A tryptophan, the only one in the binding site, sits in a loop of our target, a 2Fe-2S ferredoxin-type domain-containing protein from the Nitrospinae/Tectomicrobia group. The site also includes acidic helices and a loop rich in glycine and cysteine. Every complex here is a computed model, and every outcome a prediction rather than a measurement.

The target sequence: MATVRIENLGIEYEGETGWNLLECDLLREVDHPHDCGGNCACSTCKVAVILGGENLSPQGEDERDTLDAYGWDPDAFRLACQCVIQGGGEIVIRLPDPE

The starting design, an 86-residue minibinder: SKRRKRLYKRFLRENGKRIHKEYREEILSKHSLEEMRRFLEERGMPLEKSLSEKRLKDLFVMRVMLEHPGDFKRIMRREFRKWLNQ

Modelled complex:
Amino acid sequence: MATVRIENLGIEYEGETGWNLLECDLLREVDHPHDCGGNCACSTCKVAVILGGENLSPQGEDERDTLDAYGWDPDAFRLACQCVIQGGGEIVIRLPDPE
Amino acid sequence: SKRRKRLYKRFLRENGKRIHKEYREEILSKHSLEEMRRFLEERGMPLEKSLSEKRLKDLFVMRVMLEHPGDFKRIMRREFRKWLNQ
Repeated sequence: MATVRIENLGIEYEGETGWNLLECDLLREVDHPHDCGGNCACSTCKVAVILGGENLSPQGEDERDTLDAYGWDPDAFRLACQCVIQGGGEIVIRLPDPE
Repeated sequence: SKRRKRLYKRFLRENGKRIHKEYREEILSKHSLEEMRRFLEERGMPLEKSLSEKRLKDLFVMRVMLEHPGDFKRIMRREFRKWLNQ
């Protein structure tokens, strides 16, 4: 279990190791954009990882390519659907602003 | 090739959401809500009874696609080839 905090929404929950951040958010009814259903085919599930990135699975080439395709810096952002929780520490993320 | 990668990125931006929506509808048409819940529970997902129907469907489709990534990749490759020949 990891403690997941969504900084810009003021939400905190305990996330299960082995599930990705998008799955965990959707389970808690968090309004997390996901136009491609978590397939690494769009960037709408994009998050900024503020803290605890070492508790998430490494960024892959497909994830980086998708972020780049949509004009986002893959060194500054992650796709939540590709972020599998692997450590039990704290994870702090920001979702895209609604505007 | 670099050119092919640039074209695929454009294809994704223009078509990815639509193709996913069509595939999602195909997956959902083959299953009942009870089957979806059972599938996720068998995998250990801690589903609350109050979870909305929309979220159950979203989670189901996502997990099916994550467990069978080749199926959607095959569809995307087919659609890309069609797009290139237009």

Each trial alters the baseline, the best binder so far.

What happens with His31 to Tyr in a binder loop and Val61 to Ser in helix 3, where neither original residue steadily touches the target? The predicted effect is positive, and both substitutions enter the baseline. The new residues make no lasting contact either, so the interface offers no explanation.

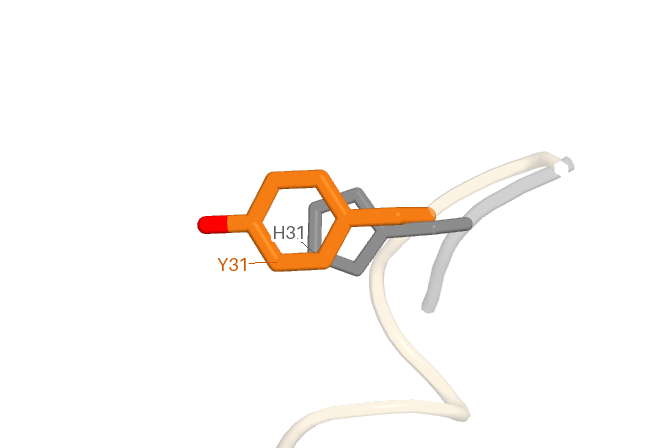
His31 to Tyr, with no target residue near enough to draw; close-ups show old side chains gray, new ones orange and target residues blue. Throughout, dashed lines are the polar contacts of just the one model drawn; the text goes by what most predictions agree on, which may be fewer bonds.

What about Lys5 to Asn, Leu12 to Ile and Arg13 to Asp, all in helix 1? Lys5 grazes the target's Asp65, Leu12 rests against its Ala41, Thr66 and Tyr70, and Arg13 meets Tyr70 and hydrogen-bonds to Ala69's backbone. The predicted effect is negative, so the baseline stands. Only glancing contacts remain at these positions, and binder Lys9 loses its salt bridge to target Asp68. Helix 1 probably sits less snugly.

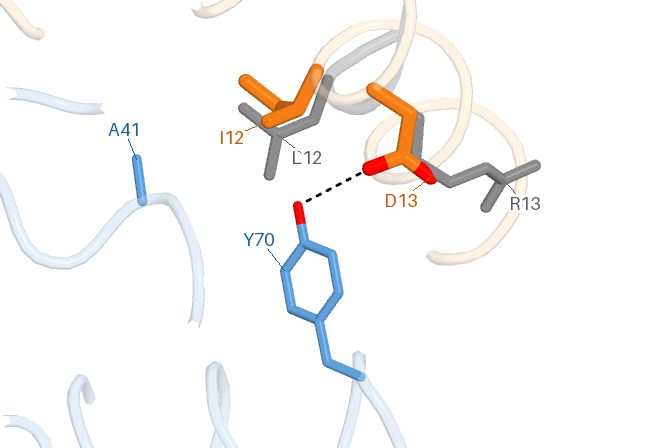
Leu12 to Ile and Arg13 to Asp by target Ala41 and Tyr70, with the old binder overlaid on the new pose.

How do Lys17 to Ile, Glu25 to Arg and Glu42 to Lys fare? Only Lys17, in helix 1, touches the target, forming a salt bridge with Asp35. The effect is predicted to be positive, and all three are kept. Ile17 lies against target Asp35 and Cys42. Nonpolar cover may suit this loop, though the added positive charge could also favor an acidic target.

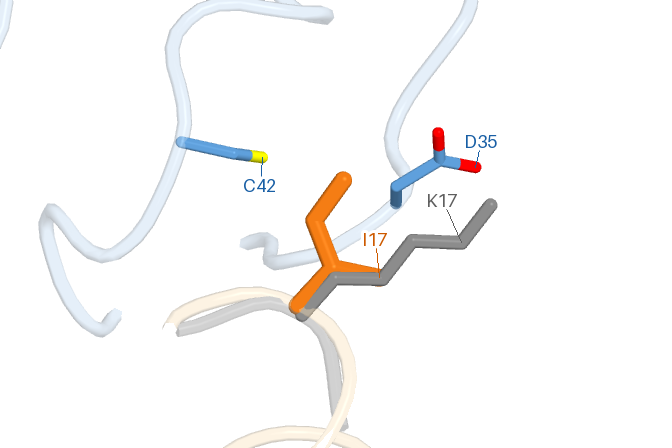
Lys17 to Ile beside target Asp35 and Cys42.

What follows from Lys21 to Arg, Arg55 to His and His68 to Asn? Lys21 brushes target Asp35; Arg55, in helix 3, meets target Glu29 and hydrogen-bonds to the Leu26 and Val30 backbones; His68 has no steady partner. The predicted effect is positive, making this the baseline. Arg21 forms a salt bridge with Asp35, His55 hydrogen-bonds to Glu29 and Leu26's backbone, and Asn68 stays clear. Either new polar link could contribute.

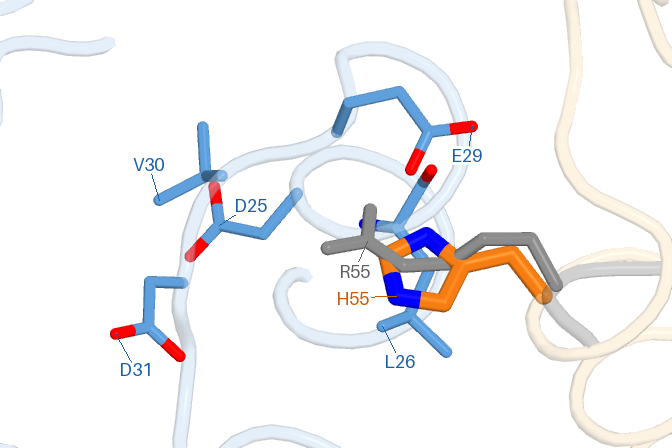
Arg55 to His near target Leu26, Glu29 and Val30.

And Leu12 to Tyr, Leu66 to Arg and Phe72 to Asn? On the target, Leu12 touches Ala41, Thr66 and Tyr70, Leu66 touches Gly38, and Phe72, from helix 4, covers Asn39 and Ala41. The predicted effect is strongly negative. Tyr12 shifts to target Cys40 and Ala41, Arg66 pairs with Glu23, and Asn72 loses contact. A new salt bridge apparently cannot replace the lost packing.

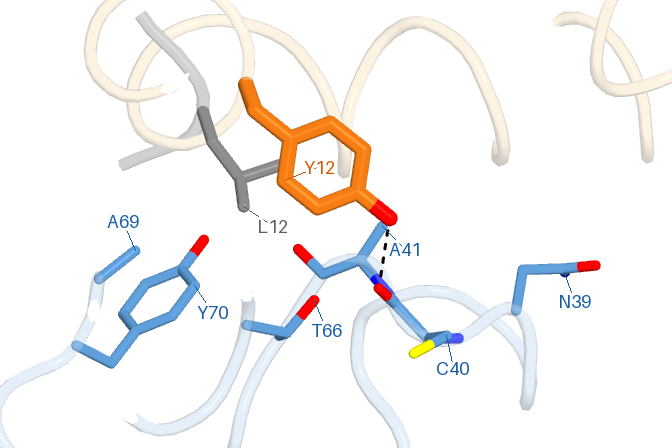
Leu12 to Tyr among target Cys40, Ala41, Thr66 and Tyr70.

Within helix 3, what do His55 to Arg, Asp58 to Glu and Leu66 to Ala do? His55 engages target Leu26 and Glu29, Asp58 hydrogen-bonds to His34, and Leu66 meets Gly38. The prediction is a large negative effect. Arg55 pairs with Glu29 and Glu58 retains His34, but Ala66 reaches nothing. The binder also loses Arg21's salt bridge and Ser52's backbone hydrogen bond to Glu29, which may add to the cost.

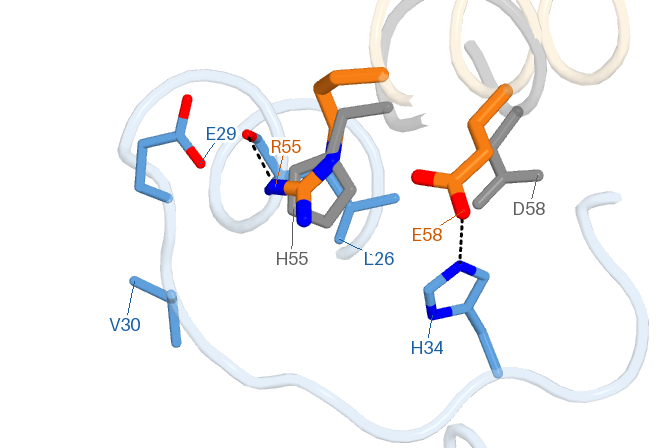
His55 to Arg and Asp58 to Glu near target Leu26, Glu29 and His34.

What if Ile17 to Lys and His55 to Arg restore two starting residues? Ile17 touches target Asp35 and Cys42, and His55 holds Leu26 and Glu29. The modelled effect is strongly negative. Lys17 and Arg55 form salt bridges with Asp35 and Glu29, yet the Cys42 contact and Arg21's bridge disappear. Perhaps Lys17 and Arg21 compete for one carboxylate.

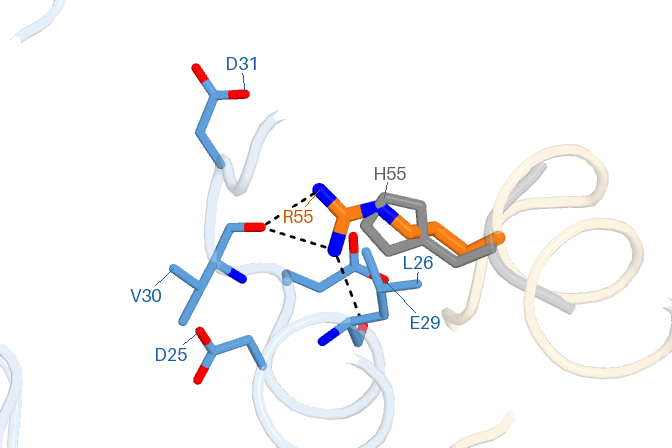
His55 to Arg beside target Leu26, Glu29 and Val30.

Where do Arg13 to Ile, Gly44 to Glu and Arg63 to Asp lead? Arg13 holds target Ala69 and Tyr70, Gly44 skims Trp19, and Arg63 lies against Trp19 while pairing with Glu23. The predicted effect is large and negative. Ile13 keeps only Tyr70, Glu44 makes faint contacts, and Asp63 sits close to Glu23, where like charges probably repel.

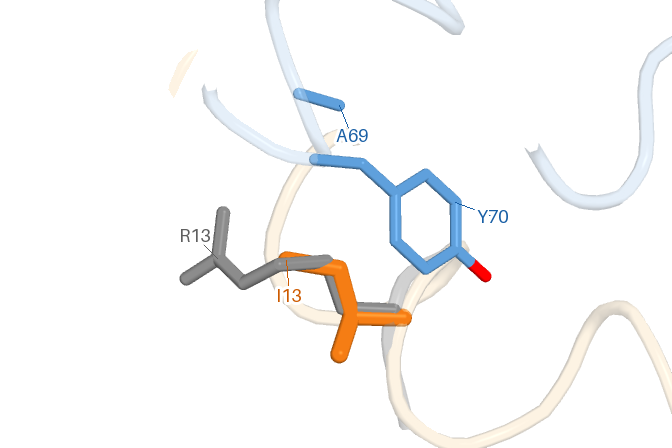
Arg13 to Ile beside target Ala69 and Tyr70.

How about Arg21 to His, His55 to Tyr and Leu59 to Phe? Arg21 pairs with target Asp35, His55 bonds to Leu26 and Glu29, and Leu59 nestles among Glu23, Leu26 and Leu27. A strongly negative effect is predicted. His21 bonds only to Asp35's backbone, Tyr55 merely grazes Leu26, and Phe59 loses Glu23. The larger rings may fit this target helix poorly.

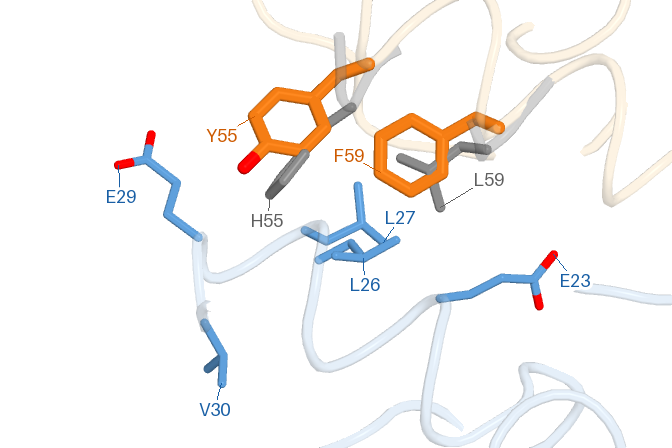
Leu59 to Phe and His55 to Tyr near target Glu23, Leu26, Leu27 and Glu29.

What comes of His20 to Leu and Met62 to Gly? His20 touches target Cys36 and Gly37 and hydrogen-bonds to Asn39, while Met62 spans Leu22, Glu23, Gly37 and Gly38. The predicted effect is sharply negative. Leu20 still lies along the cysteine-rich loop, without the hydrogen bond, and Gly62 scarcely reaches it. The missing bond, the vacated space or glycine's weakening of the helix could be responsible.

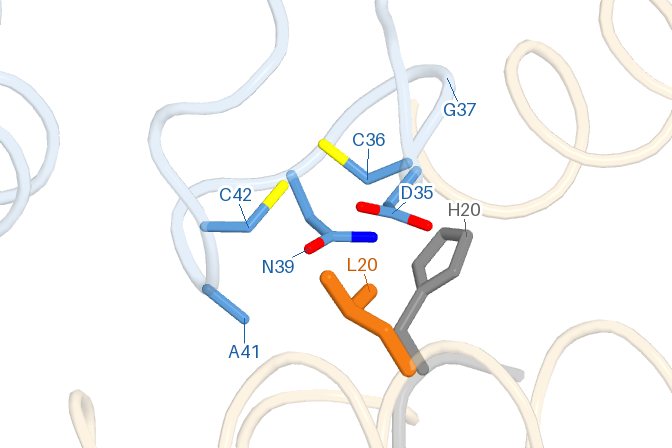
His20 to Leu near target Cys36, Asn39, Ala41 and Cys42.

What would you expect from Lys5 to Tyr, Met45 to Gln and His55 to Lys? Lys5 grazes target Asp65, the loop residue Met45 covers Trp19, Glu23 and Leu27, and His55 bonds to Leu26 and Glu29. The computed effect is strongly negative. Tyr5 hydrogen-bonds to target Asp65 and Asp68, and Lys55 pairs with Glu29. However, Gln45 loses Glu23, and the Leu26 hydrogen bond and Arg21's bridge vanish, seemingly outweighing those gains.

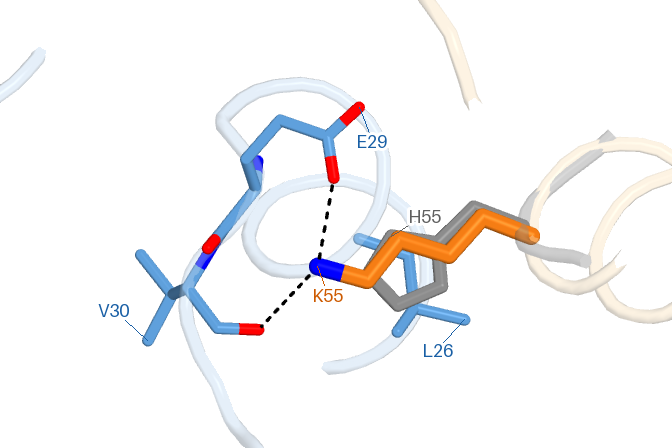
His55 to Lys beside target Leu26, Glu29 and Val30.

How does helix 3 take Asp58 to Glu, Met62 to Leu and Leu66 to Lys? Asp58 bonds to target His34, Met62 stretches from Leu22 across to Gly38, and Leu66 also touches Gly38. The predicted effect is heavily negative. Glu58 keeps His34 and Lys66 turns to target Gly18 and Glu23, but neither Leu62 nor Lys66 covers Gly38. That gap may matter, as may the loss of binder His55's hydrogen bonds.

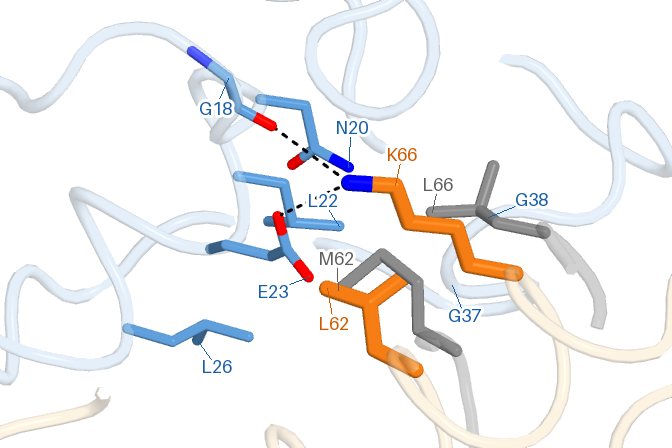
Met62 to Leu and Leu66 to Lys near target Gly18, Leu22, Glu23 and Gly38.

What do two tyrosines bring, Lys9 to Tyr and Leu59 to Tyr? Lys9 pairs with target Asp68 and touches Ala69; Leu59 meets Glu23, Leu26 and Leu27. This trial's predicted effect is strongly negative. Tyr9 trades the salt bridge for a hydrogen bond and extra packing, while Tyr59 holds only Leu26. Binder Arg21 loses its bridge too, suggesting a wider disturbance.

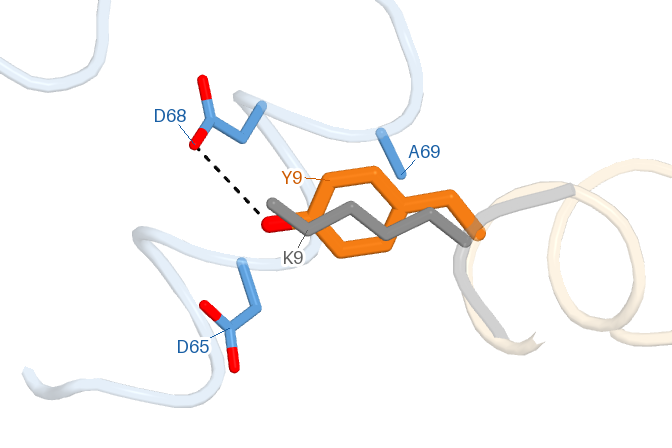
Lys9 to Tyr beside target Asp65, Asp68 and Ala69.

What about exchanging one hydrophobic residue for another, with Met45 to Ile, Leu59 to Trp and Phe72 to Leu? Met45 and Leu59 share target Glu23 and Leu27, and Phe72 covers Asn39 and Ala41. A large negative effect is predicted. Trp59 engages target Trp19, Glu23 and Leu27 but leaves Leu26, Ile45 retains only Trp19, and Leu72 just brushes Asn39. Shape seems to matter beyond hydrophobicity.

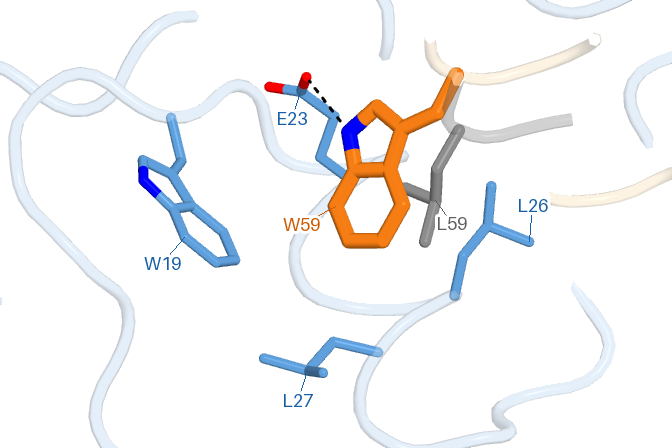
Leu59 to Trp among target Trp19, Glu23, Leu26 and Leu27.

How do Leu51 to Tyr, His55 to Asp and Arg63 to Phe turn out? Leu51, in a loop, touches target Leu27, His55 holds Leu26 and Glu29, and Arg63 holds Trp19 and Glu23. The predicted effect is strongly negative. Tyr51 adds a hydrogen bond to Leu27's backbone, and Phe63 keeps its neighbors without the salt bridge. Asp55 disengages, plausibly repelled by Glu29.

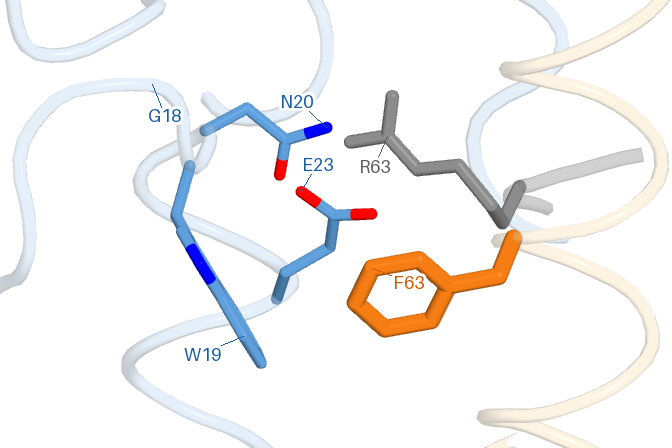
Arg63 to Phe near target Trp19 and Glu23.

What happens when Lys9 to Met, Asp58 to Ser and Arg63 to Phe remove three charges? Their polar partners on the target are Asp68, His34 and Glu23, respectively. The effect is predicted to be sharply negative. Ser58 still bonds to His34 and Met9 rests on target Asp65 and Ala69, but Phe63 loses contact. Broken salt bridges, including binder Lys73's to target Asp62, are a likely cause.

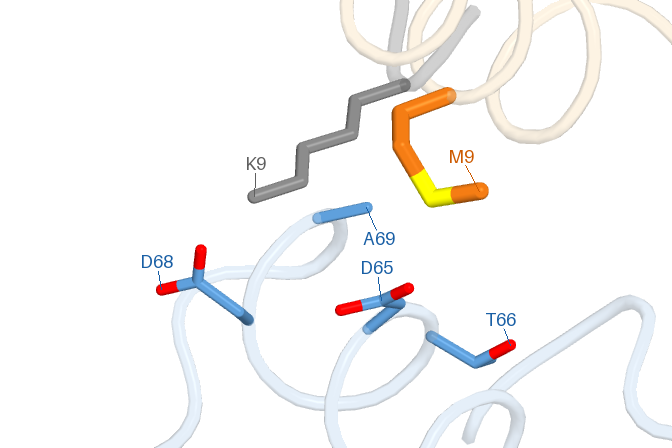
Lys9 to Met near target Asp65, Asp68 and Ala69.

And what of Lys9 to Ala, Arg21 to Ser and Lys54 to Arg? Lys9 and Arg21 pair with target Asp68 and Asp35, while Lys54 skims His34. The predicted effect is large and negative. Ala9 keeps only target Ala69, Ser21 has no steady partner, and Arg54 remains marginal. Losing both salt bridges probably explains much of this.

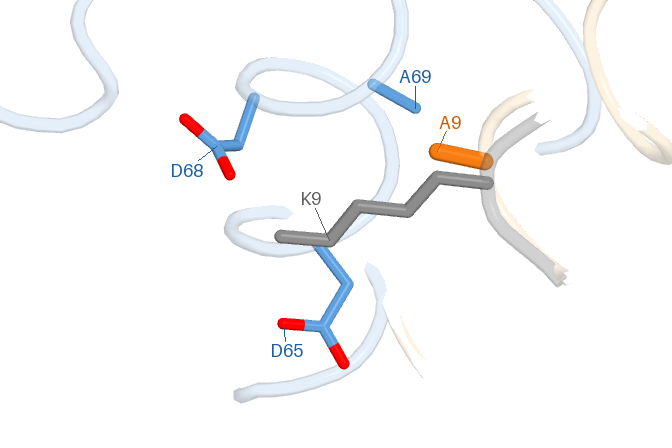
Lys9 to Ala beside target Asp65, Asp68 and Ala69.

The best design is therefore the baseline from the fourth trial, carrying Ile17, Arg21, Arg25, Tyr31, Lys42, His55, Ser61 and Asn68. Relative to the start, their combined predicted effect is strongly positive, and the interface is modelled with confidence.

Its sequence: SKRRKRLYKRFLRENGIRIHREYRREILSKYSLEEMRRFLEKRGMPLEKSLSEKHLKDLFSMRVMLENPGDFKRIMRREFRKWLNQ

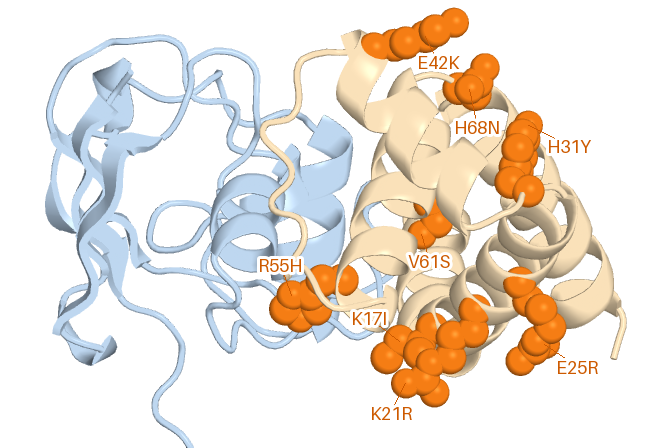
The whole final complex, with the target pale blue, the binder pale orange and side chains that differ from the start as orange spheres.

So what does this target want? Because substitutions come in groups, each position's role is an inference. The predictions favor positive binder residues facing target carboxylates: Lys9 at Asp68, Arg21 at Asp35, Arg63 at Glu23 and Lys73 at Asp62. They favor nonpolar cover of the cysteine-rich loop by the binder's Leu12, Ile17, Met62, Leu66 and Phe72, with Met45 and Leu59 against the target helix bearing Leu27. Binder His20 and His55 combine packing with hydrogen bonds to target Asn39 and Glu29.

The predictions disfavor designs with acidic residues at binder positions 13, 55 or 63, aromatic rings at 59, or smaller side chains at 62 and 72. They also caution against gaining a new salt bridge at the expense of established packing and polar contacts.